# Nanobody swaps against a deaminase/reductase

The surface covered by this nanobody comprised a helix near the start of the target chain, neighboring strands and loops, and part of a later helix. The target was diaminohydroxyphosphoribosylaminopyrimidine deaminase/5-amino-6-(5-phosphoribosylamino)uracil reductase from Actinomycetes, possibly just one domain of it. All structures and verdicts here were computed, and none was measured.

Target sequence: MSGPTGADRRWLNAAIELSRHSPPAPDRYAVGALVVGGDGTVLATGYTGEADPRDHAEEAALAKLAGRSGPDLSHATIYSSLEPCTTRASRLASCTGLILAAGIRRVVLALREPLVFADCHGVETLRRGGVEVVEIGDLAPSVRRINAHVLDDRRRPPDGAAG

Starting nanobody: QVQLVESGGGVVQPGRSLRLSCAASGSVSNILITGWYRQAPGKQRELVASILVSDDRTNYADSVKGRFTISRDNSKNTMYLQMNSLKPEDTAVYYCYALQFVEDESGPIGLEFYWGQGTQVTVSS

Co-folded model of the target and the binder:
């Protein structure tokens, strides 16, 4: 199935609401994520900085499902308020890498990452890996407001940011 | 599922304070987030403040930071919004809400927003 459903919108709104509780930090986005099984069961939730100050929302959610007895995620959808990252300075695996490795085949998001810190290619990377990516762009303004601390106060050294 | 009832709204002059209450009843377990939204006439409903229930972490809209305080009294299943230094732009219907896991016999299967009826706050000179 392509395109967003009413359930997709509901779950993405829940992910957005969860993101509001990410600890504020000037150098990272506040992101919320839900992993939902094919039968509609919410399998895990996560938000930026949940257990570790450096956690991304997707990482936090997926870590709760790790292990041999973890559920089959091939029919799951991950809902993320912001486009999953493709690079991480503090971790070996990106959120897009974790989603692909988990076998998740569908991602729903509200906001593609603006070009603030680095060029993010999460949507393109996921699609090349065979993942359906659904964008519910009319929810993006809420995500921008939640992330005003990055988007409005963006630390762009005049010369360093240009180089 | 949870049922929510607000109280404490009213008409006040700018600079004054009000305290809103939100009493929760019914099934009050498995609430992930609870808080307050408001809606001024002709505008979209907007967040005011919320609490992540697991660790009582609070979040506030920029327009109310430093003036409003959200809190809970778990012994009474009641949430409060203390509104200080009220301004005309705070005029709105205030709704409490809960984001709650909806369970059946198979365990958590959904996540739903539940809303109170709303209480009017009017700030005018």
């Amino acid at each position: 199935m392509s395109g967003p459903t009413g359930a997709d919108r509901r779950w993405l709104n829940a992910a957005i609401e969860l993101s509001r509780h990410s600890p504020p930090a000037p150098d990272r986005y506040a992101v919320g994520a839900l992993v939902v099984g094919g039968d509609g069961t919410v399998l895990a939730t996560g938000y930026t900085g949940e257990a570790d100050p450096r956690d991304h929302a997707e990482e936090a959610a997926l870590a709760k499902l790790a292990g041999r007895s973890g559920p089959d995620l091939s029919h799951a959808t991950i809902y993320s308020s912001l486009e999953p990252c493709t690079t991480r300075a503090s971790r070996l695996a990106s959120c897009t890498g974790l989603i692909l490795a988990a076998g998740i085949r569908r991602v729903v998001l509200a906001l593609r990452e603006p070009l603030v810190f680095a060029d993010c290619h999460g949507v393109e990377t996921l699609r090349r890996g065979g993942v359906e990516v659904v964008e519910i762009g009319d929810l993006a303004p809420s995500v921008r407001r939640i992330n005003a601390h990055v988007l409005d106060d963006r630390r762009r050294p005049p010369d360093g940011a240009a180089g | 599922q949870v049922q929510l009832v607000e109280s404490g709204g009213g008409v006040v002059q700018p600079g004054r304070s009000l305290r809103l209450s939100c009493a929760a009843s019914g099934s009050v377990s498995n609430i992930l987030i609870t808080g307050w939204y408001r809606q001024a006439p002709g505008k979209q409903r907007e967040l005011v403040a919320s609490i992540l229930v697991s660790d009582d972490r609070t979040n506030y809209a920029d327009s109310v930071k430093g003036r409003f305080t959200i809190s809970r009294d778990n012994s009474k299943n009641t949430m409060y919004l203390q509104m200080n230094s009220l301004k005309p732009e705070d005029t709105a219907v205030y709704y409490c809400y809960a984001l709650q896991f909806v369970e059946d016999e198979s365990g958590p299967i959904g996540l739903e927003f539940y809303w109170g009826q709303g209480t009017q706050v009017t700030v005018s000179s």

Numbering is sequential along each chain, with no antibody scheme. Swaps always refer to the binder. The starting design, which could not be placed reliably on the target, was the first running best.

## Step 1

Entry for R to L at position 57 and N to P at 59 (CDR2), with L to Y at 99 and F to W at 101 (CDR3). Predicted verdict: impaired binder. Neither design had a dependable pose to explain this, and the swaps were dropped.

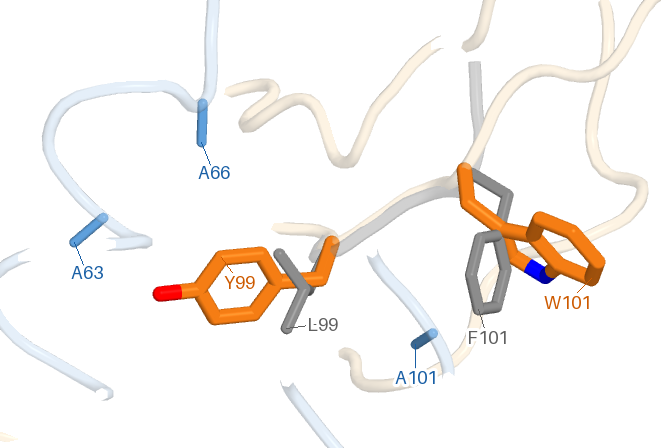
The swaps at 99 and 101 near target A63, A66 and A101, with the old binder overlaid on the new pose (old side chains gray, new orange, target blue). In every panel, a dashed line is a polar contact in that particular model; some don't hold up in repeat predictions, and the text doesn't count them.

## Step 2

Scoring R to F at position 57 suggested poorer predicted binding. Trading this CDR2 charge for an aromatic ring left the placement uncertain, so contacts offered no explanation. Arginine stayed.

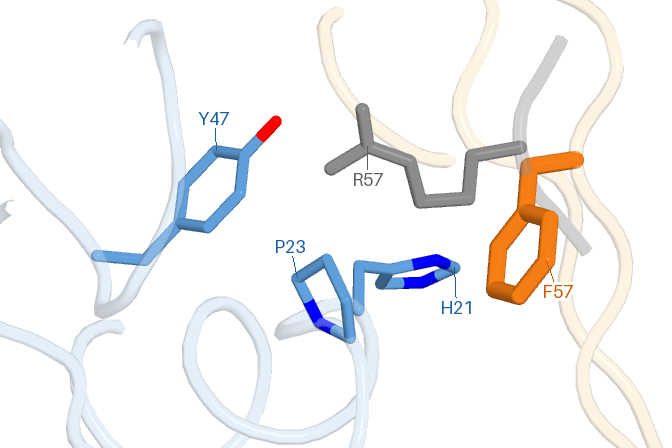
R to F at position 57, with target H21, P23 and Y47.

## Step 3

In this binder, L to I at position 52 with D to G at position 55 reduced predicted binding. The pose remained unresolved, neither CDR2 swap could be singled out, and both were discarded.

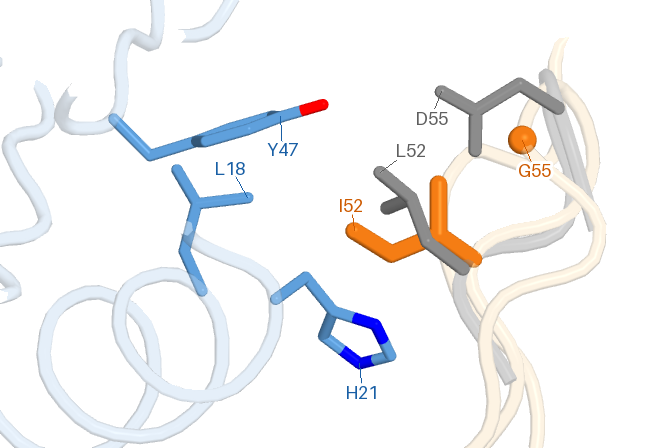
L to I at 52 and D to G at 55, with target L18, H21 and Y47.

## Step 4

For D to K at position 55, the predicted verdict was strongly favorable. A credible pose emerged, with the CDR2 lysine just grazing target Y47 and E50. Replacing a negative charge with a positive one near E50 plausibly turned repulsion into attraction, though no salt bridge was evident. This became the running best.

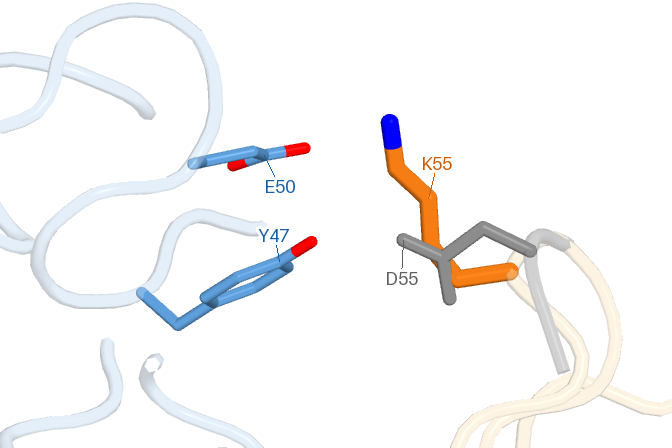
D to K at position 55, with target Y47 and E50.

## Step 5

Entry for I to V at position 33. Predicted verdict: severely impaired binder. The CDR1 isoleucine had rested against E17, L18 and H21 of the target helix, and with valine the pose became unreliable. One carbon shorter, valine probably filled this space less well. Isoleucine stayed.

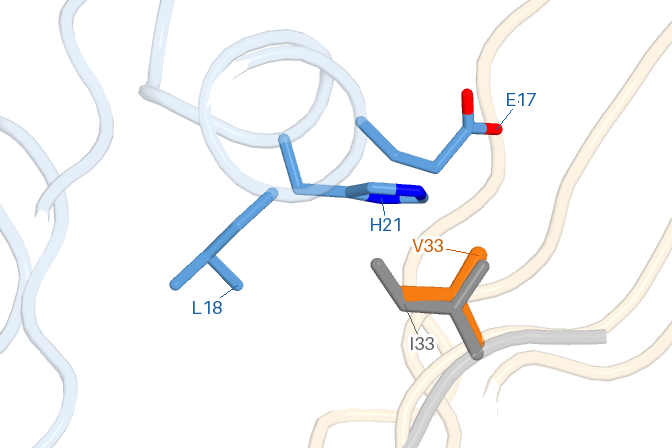
I to V at position 33, with target E17, L18 and H21.

## Step 6

Scoring L to F at position 99 with F to H at position 113 suggested much poorer predicted binding. In CDR3, L99 had touched target A14, while F113 covered N13 and A14. The variant had no clear placement. Crowding at 99 or polarity at 113 could have been responsible, and both swaps were dropped.

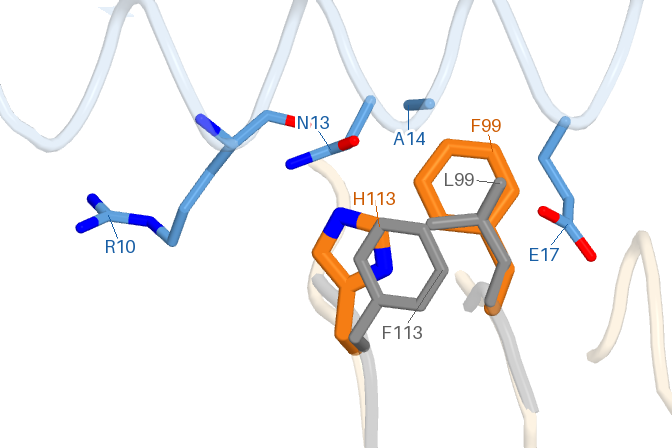
The swaps at 99 and 113 overlaid on the earlier pose, with target R10, N13, A14 and E17.

## Step 7

In this binder, F to L at position 113 sharply reduced predicted binding. This swap alone unsettled the pose. Leucine is also hydrophobic, so the helix surface at target N13 and A14 apparently needed the broad, flat ring of phenylalanine, which was retained.

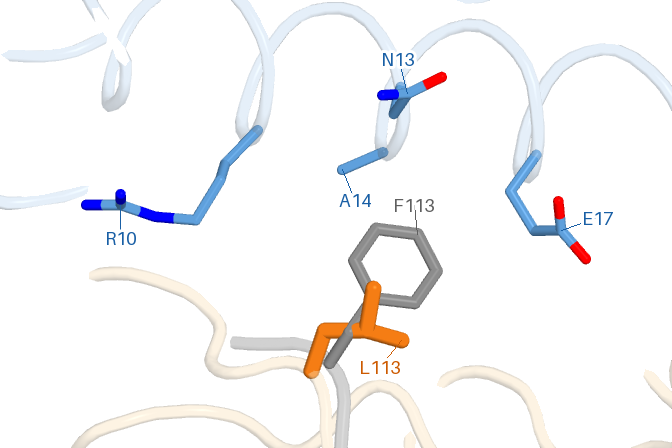
F to L at position 113 overlaid on the earlier pose, with target R10, N13, A14 and E17.

## Step 8

For K to G at position 55, D to N at 56, E to R at 103 and G to M at 110, the predicted verdict was strongly unfavorable. Binder D56 and E103 had made no consistent contact, G110 had brushed target G40 and V42, and K55 had grazed Y47 and E50. No trustworthy pose remained. Losing the helpful lysine was a likely but unisolated cause, and nothing carried forward.

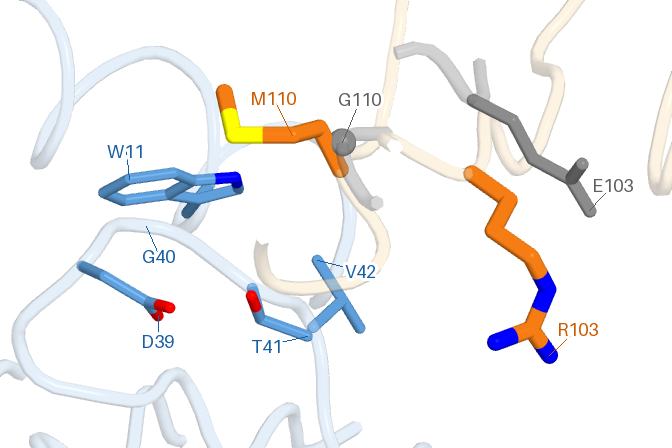
The swaps at 103 and 110 overlaid on the earlier pose, with target W11, D39, G40, T41 and V42.

## Step 9

Entry for G to T at position 110. Predicted verdict: improved binder. Like glycine, threonine only skimmed G40 and V42 in the target loop, so contacts did not explain the gain. Its branched side chain may have stiffened CDR3. This became the running best.

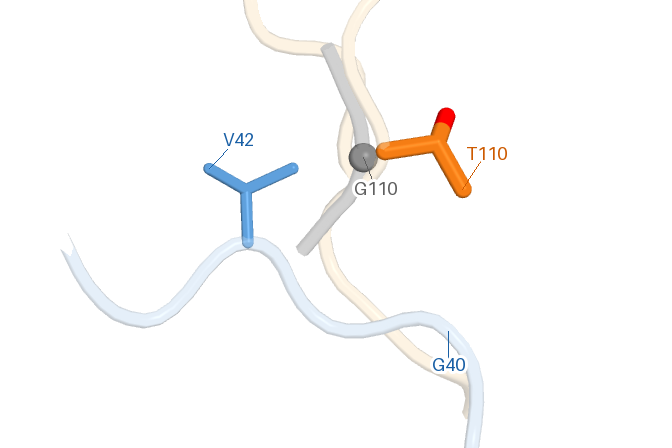
G to T at position 110, with target G40 and V42.

## Step 10

Scoring L to Y at position 52 with Y to L at position 97 suggested much poorer predicted binding. Binder L52 had nestled against target H21 and Y47, while Y97 had lain against E17 and hydrogen-bonded to it. The pose dissolved into uncertainty. Losing the hydroxyl at 97 or overfilling 52 might each explain that. Both swaps were dropped.

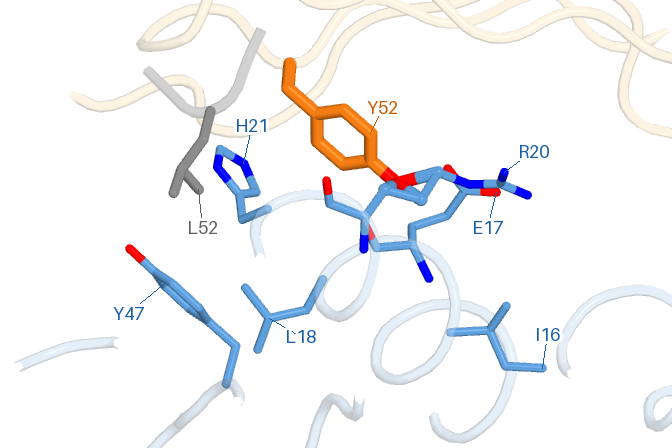
L to Y at position 52, with target I16, E17, L18, R20, H21 and Y47.

## Step 11

In this binder, N to Y at position 59 with I to L at position 109 boosted predicted binding. Tyrosine lay against target R20, as asparagine had, perhaps offering the arginine a broader face. Position 109 kept its backbone-to-backbone hydrogen bond with target V42, while binder R57 lost its hydrogen bond to Y47. Both swaps entered the running best, their contributions unseparated.

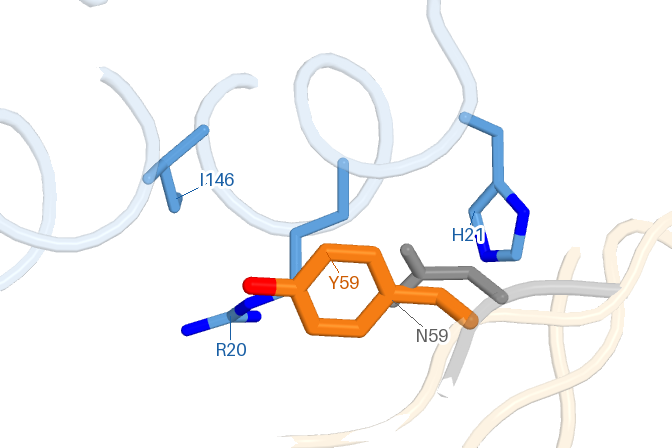
N to Y at position 59, with target R20, H21 and I146.

## Step 12

For I to V at position 33 with L to I at position 111, the predicted verdict was strongly unfavorable. V33 kept target H21 but lost E17 and L18. Residue 111 left target L34 for A14 and V42, adding a backbone hydrogen bond to R10. Binder P108 reached D39, and T110 hydrogen-bonded to W11. These gains apparently did not offset the lost packing, consistent with step 5. Neither swap was kept.

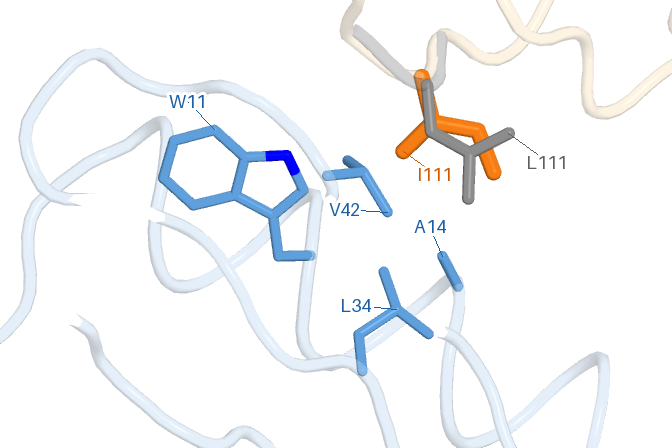
L to I at position 111, with target W11, A14, L34 and V42.

## Step 13

Entry for I to D at position 33, L to T at 52, E to S at 112 and F to Q at 113. Predicted verdict: severely impaired binder. E112 had formed a salt bridge with target R10, F113 had spanned R10, N13, A14 and E17, and I33 and L52 had flanked H21. Removing the charge pair and making these hydrophobic positions polar probably together cost the design its reliable pose. All were discarded.

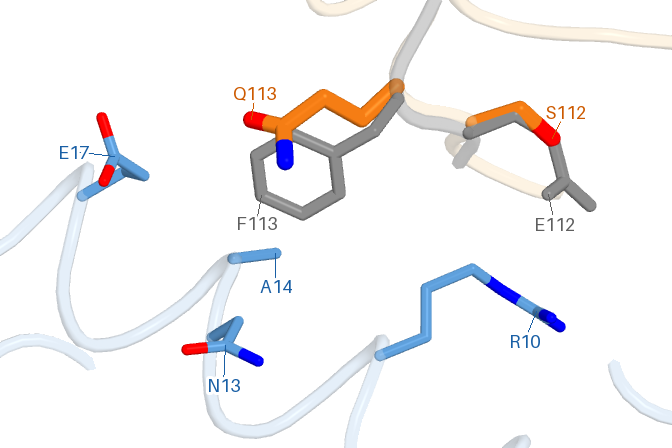
The swaps at 112 and 113 overlaid on the earlier pose, with target R10, N13, A14 and E17.

## Step 14

Scoring V to T at position 28, R to N at 57, F to W at 101 and P to N at 108 suggested better predicted binding. Position 28 still had no lasting contact. N57 kept a backbone hydrogen bond to target H21 and also bonded through its side chain, though without arginine's packing. The larger W101 extended from target V42 to T45. N108 stayed against T41 and added a hydrogen bond to the D39 backbone.

Elsewhere, binder T110 gained hydrogen bonds to W11 and the G40 backbone, L111 reached V42, and I33 lost H21. A closer fit to the target loop may explain the gain, but no swap was isolated. All entered the running best.

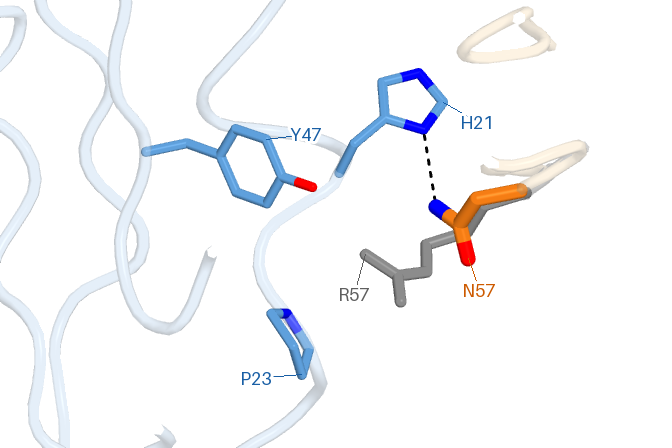
R to N at position 57, with target H21, P23 and Y47.

## Step 15

In this binder, Y to R at position 59 sharply reduced predicted binding. Arginine gave up tyrosine's packing against target R20, instead touching H21 and hydrogen-bonding to the R20 and S22 backbone. Binder Y37 gained a hydrogen bond to R20, but E112 and F113 lost packing against R10. A positive charge beside R20 may have shifted the binder along the helix. Tyrosine stayed.

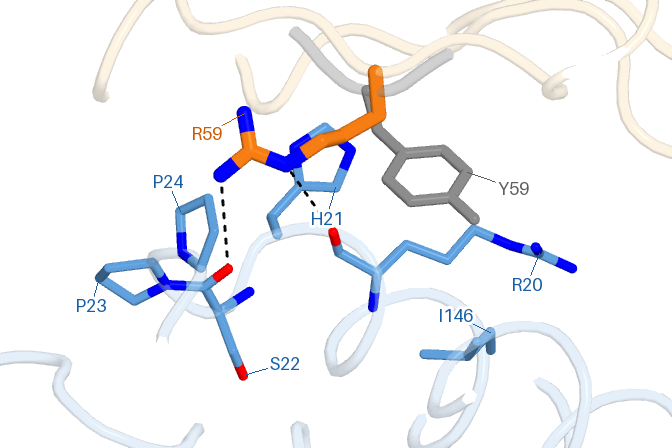
Y to R at position 59, with target R20, H21, S22, P23, P24 and I146.

## Step 16

For I to G at position 51, the predicted verdict was strongly unfavorable. Both residues scarcely met target H21, and binder N57 even gained packing there, so contacts did not explain the loss. Isoleucine may have supported CDR2 from within, and it was retained.

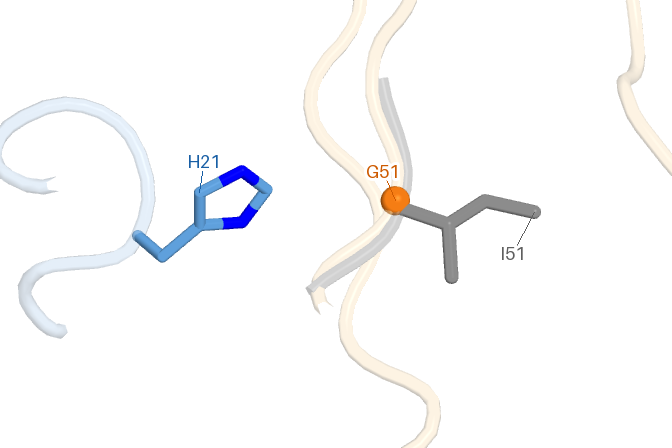
I to G at position 51, with target H21.

## The resulting design and the target's preferences

The overall best came from step 14 and carried T28, K55, N57, Y59, W101, N108, L109 and T110. Its modelled interface was confident, and its predicted binding far exceeded that of the start.

Final nanobody: QVQLVESGGGVVQPGRSLRLSCAASGSTSNILITGWYRQAPGKQRELVASILVSKDNTYYADSVKGRFTISRDNSKNTMYLQMNSLKPEDTAVYYCYALQWVEDESGNLTLEFYWGQGTQVTVSS

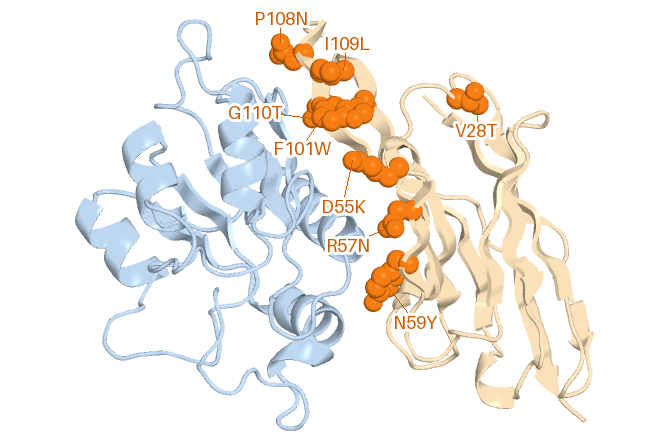
The final complex, target pale blue and binder pale orange, with side chains that differ from the start as orange spheres.

Along the target helix, the predictions favored hydrophobic cover: binder L32 and I33 at L18, L99 at A14, L52 at H21 and Y47, and especially F113 across R10 to E17. Polar partners completed the fit, with binder E112 pairing with R10, Y37 and Y97 hydrogen-bonding to E17, and S50 and N57 to H21. Target R20 was met by uncharged L47 and Y59.

At the target's D39 to V42 loop, the predictions favored hydrogen bonds from binder N108, T110 and the L109 backbone, with W101 and L111 providing nonpolar bulk beside V42. They also favored lysine over aspartate at 55, near target E50.

The changes to avoid, by these predictions, were shortening I33, removing the F113 ring, placing arginine at 59 and reducing I51 to glycine. Extra hydrogen bonds did not rescue variants that gave up established packing.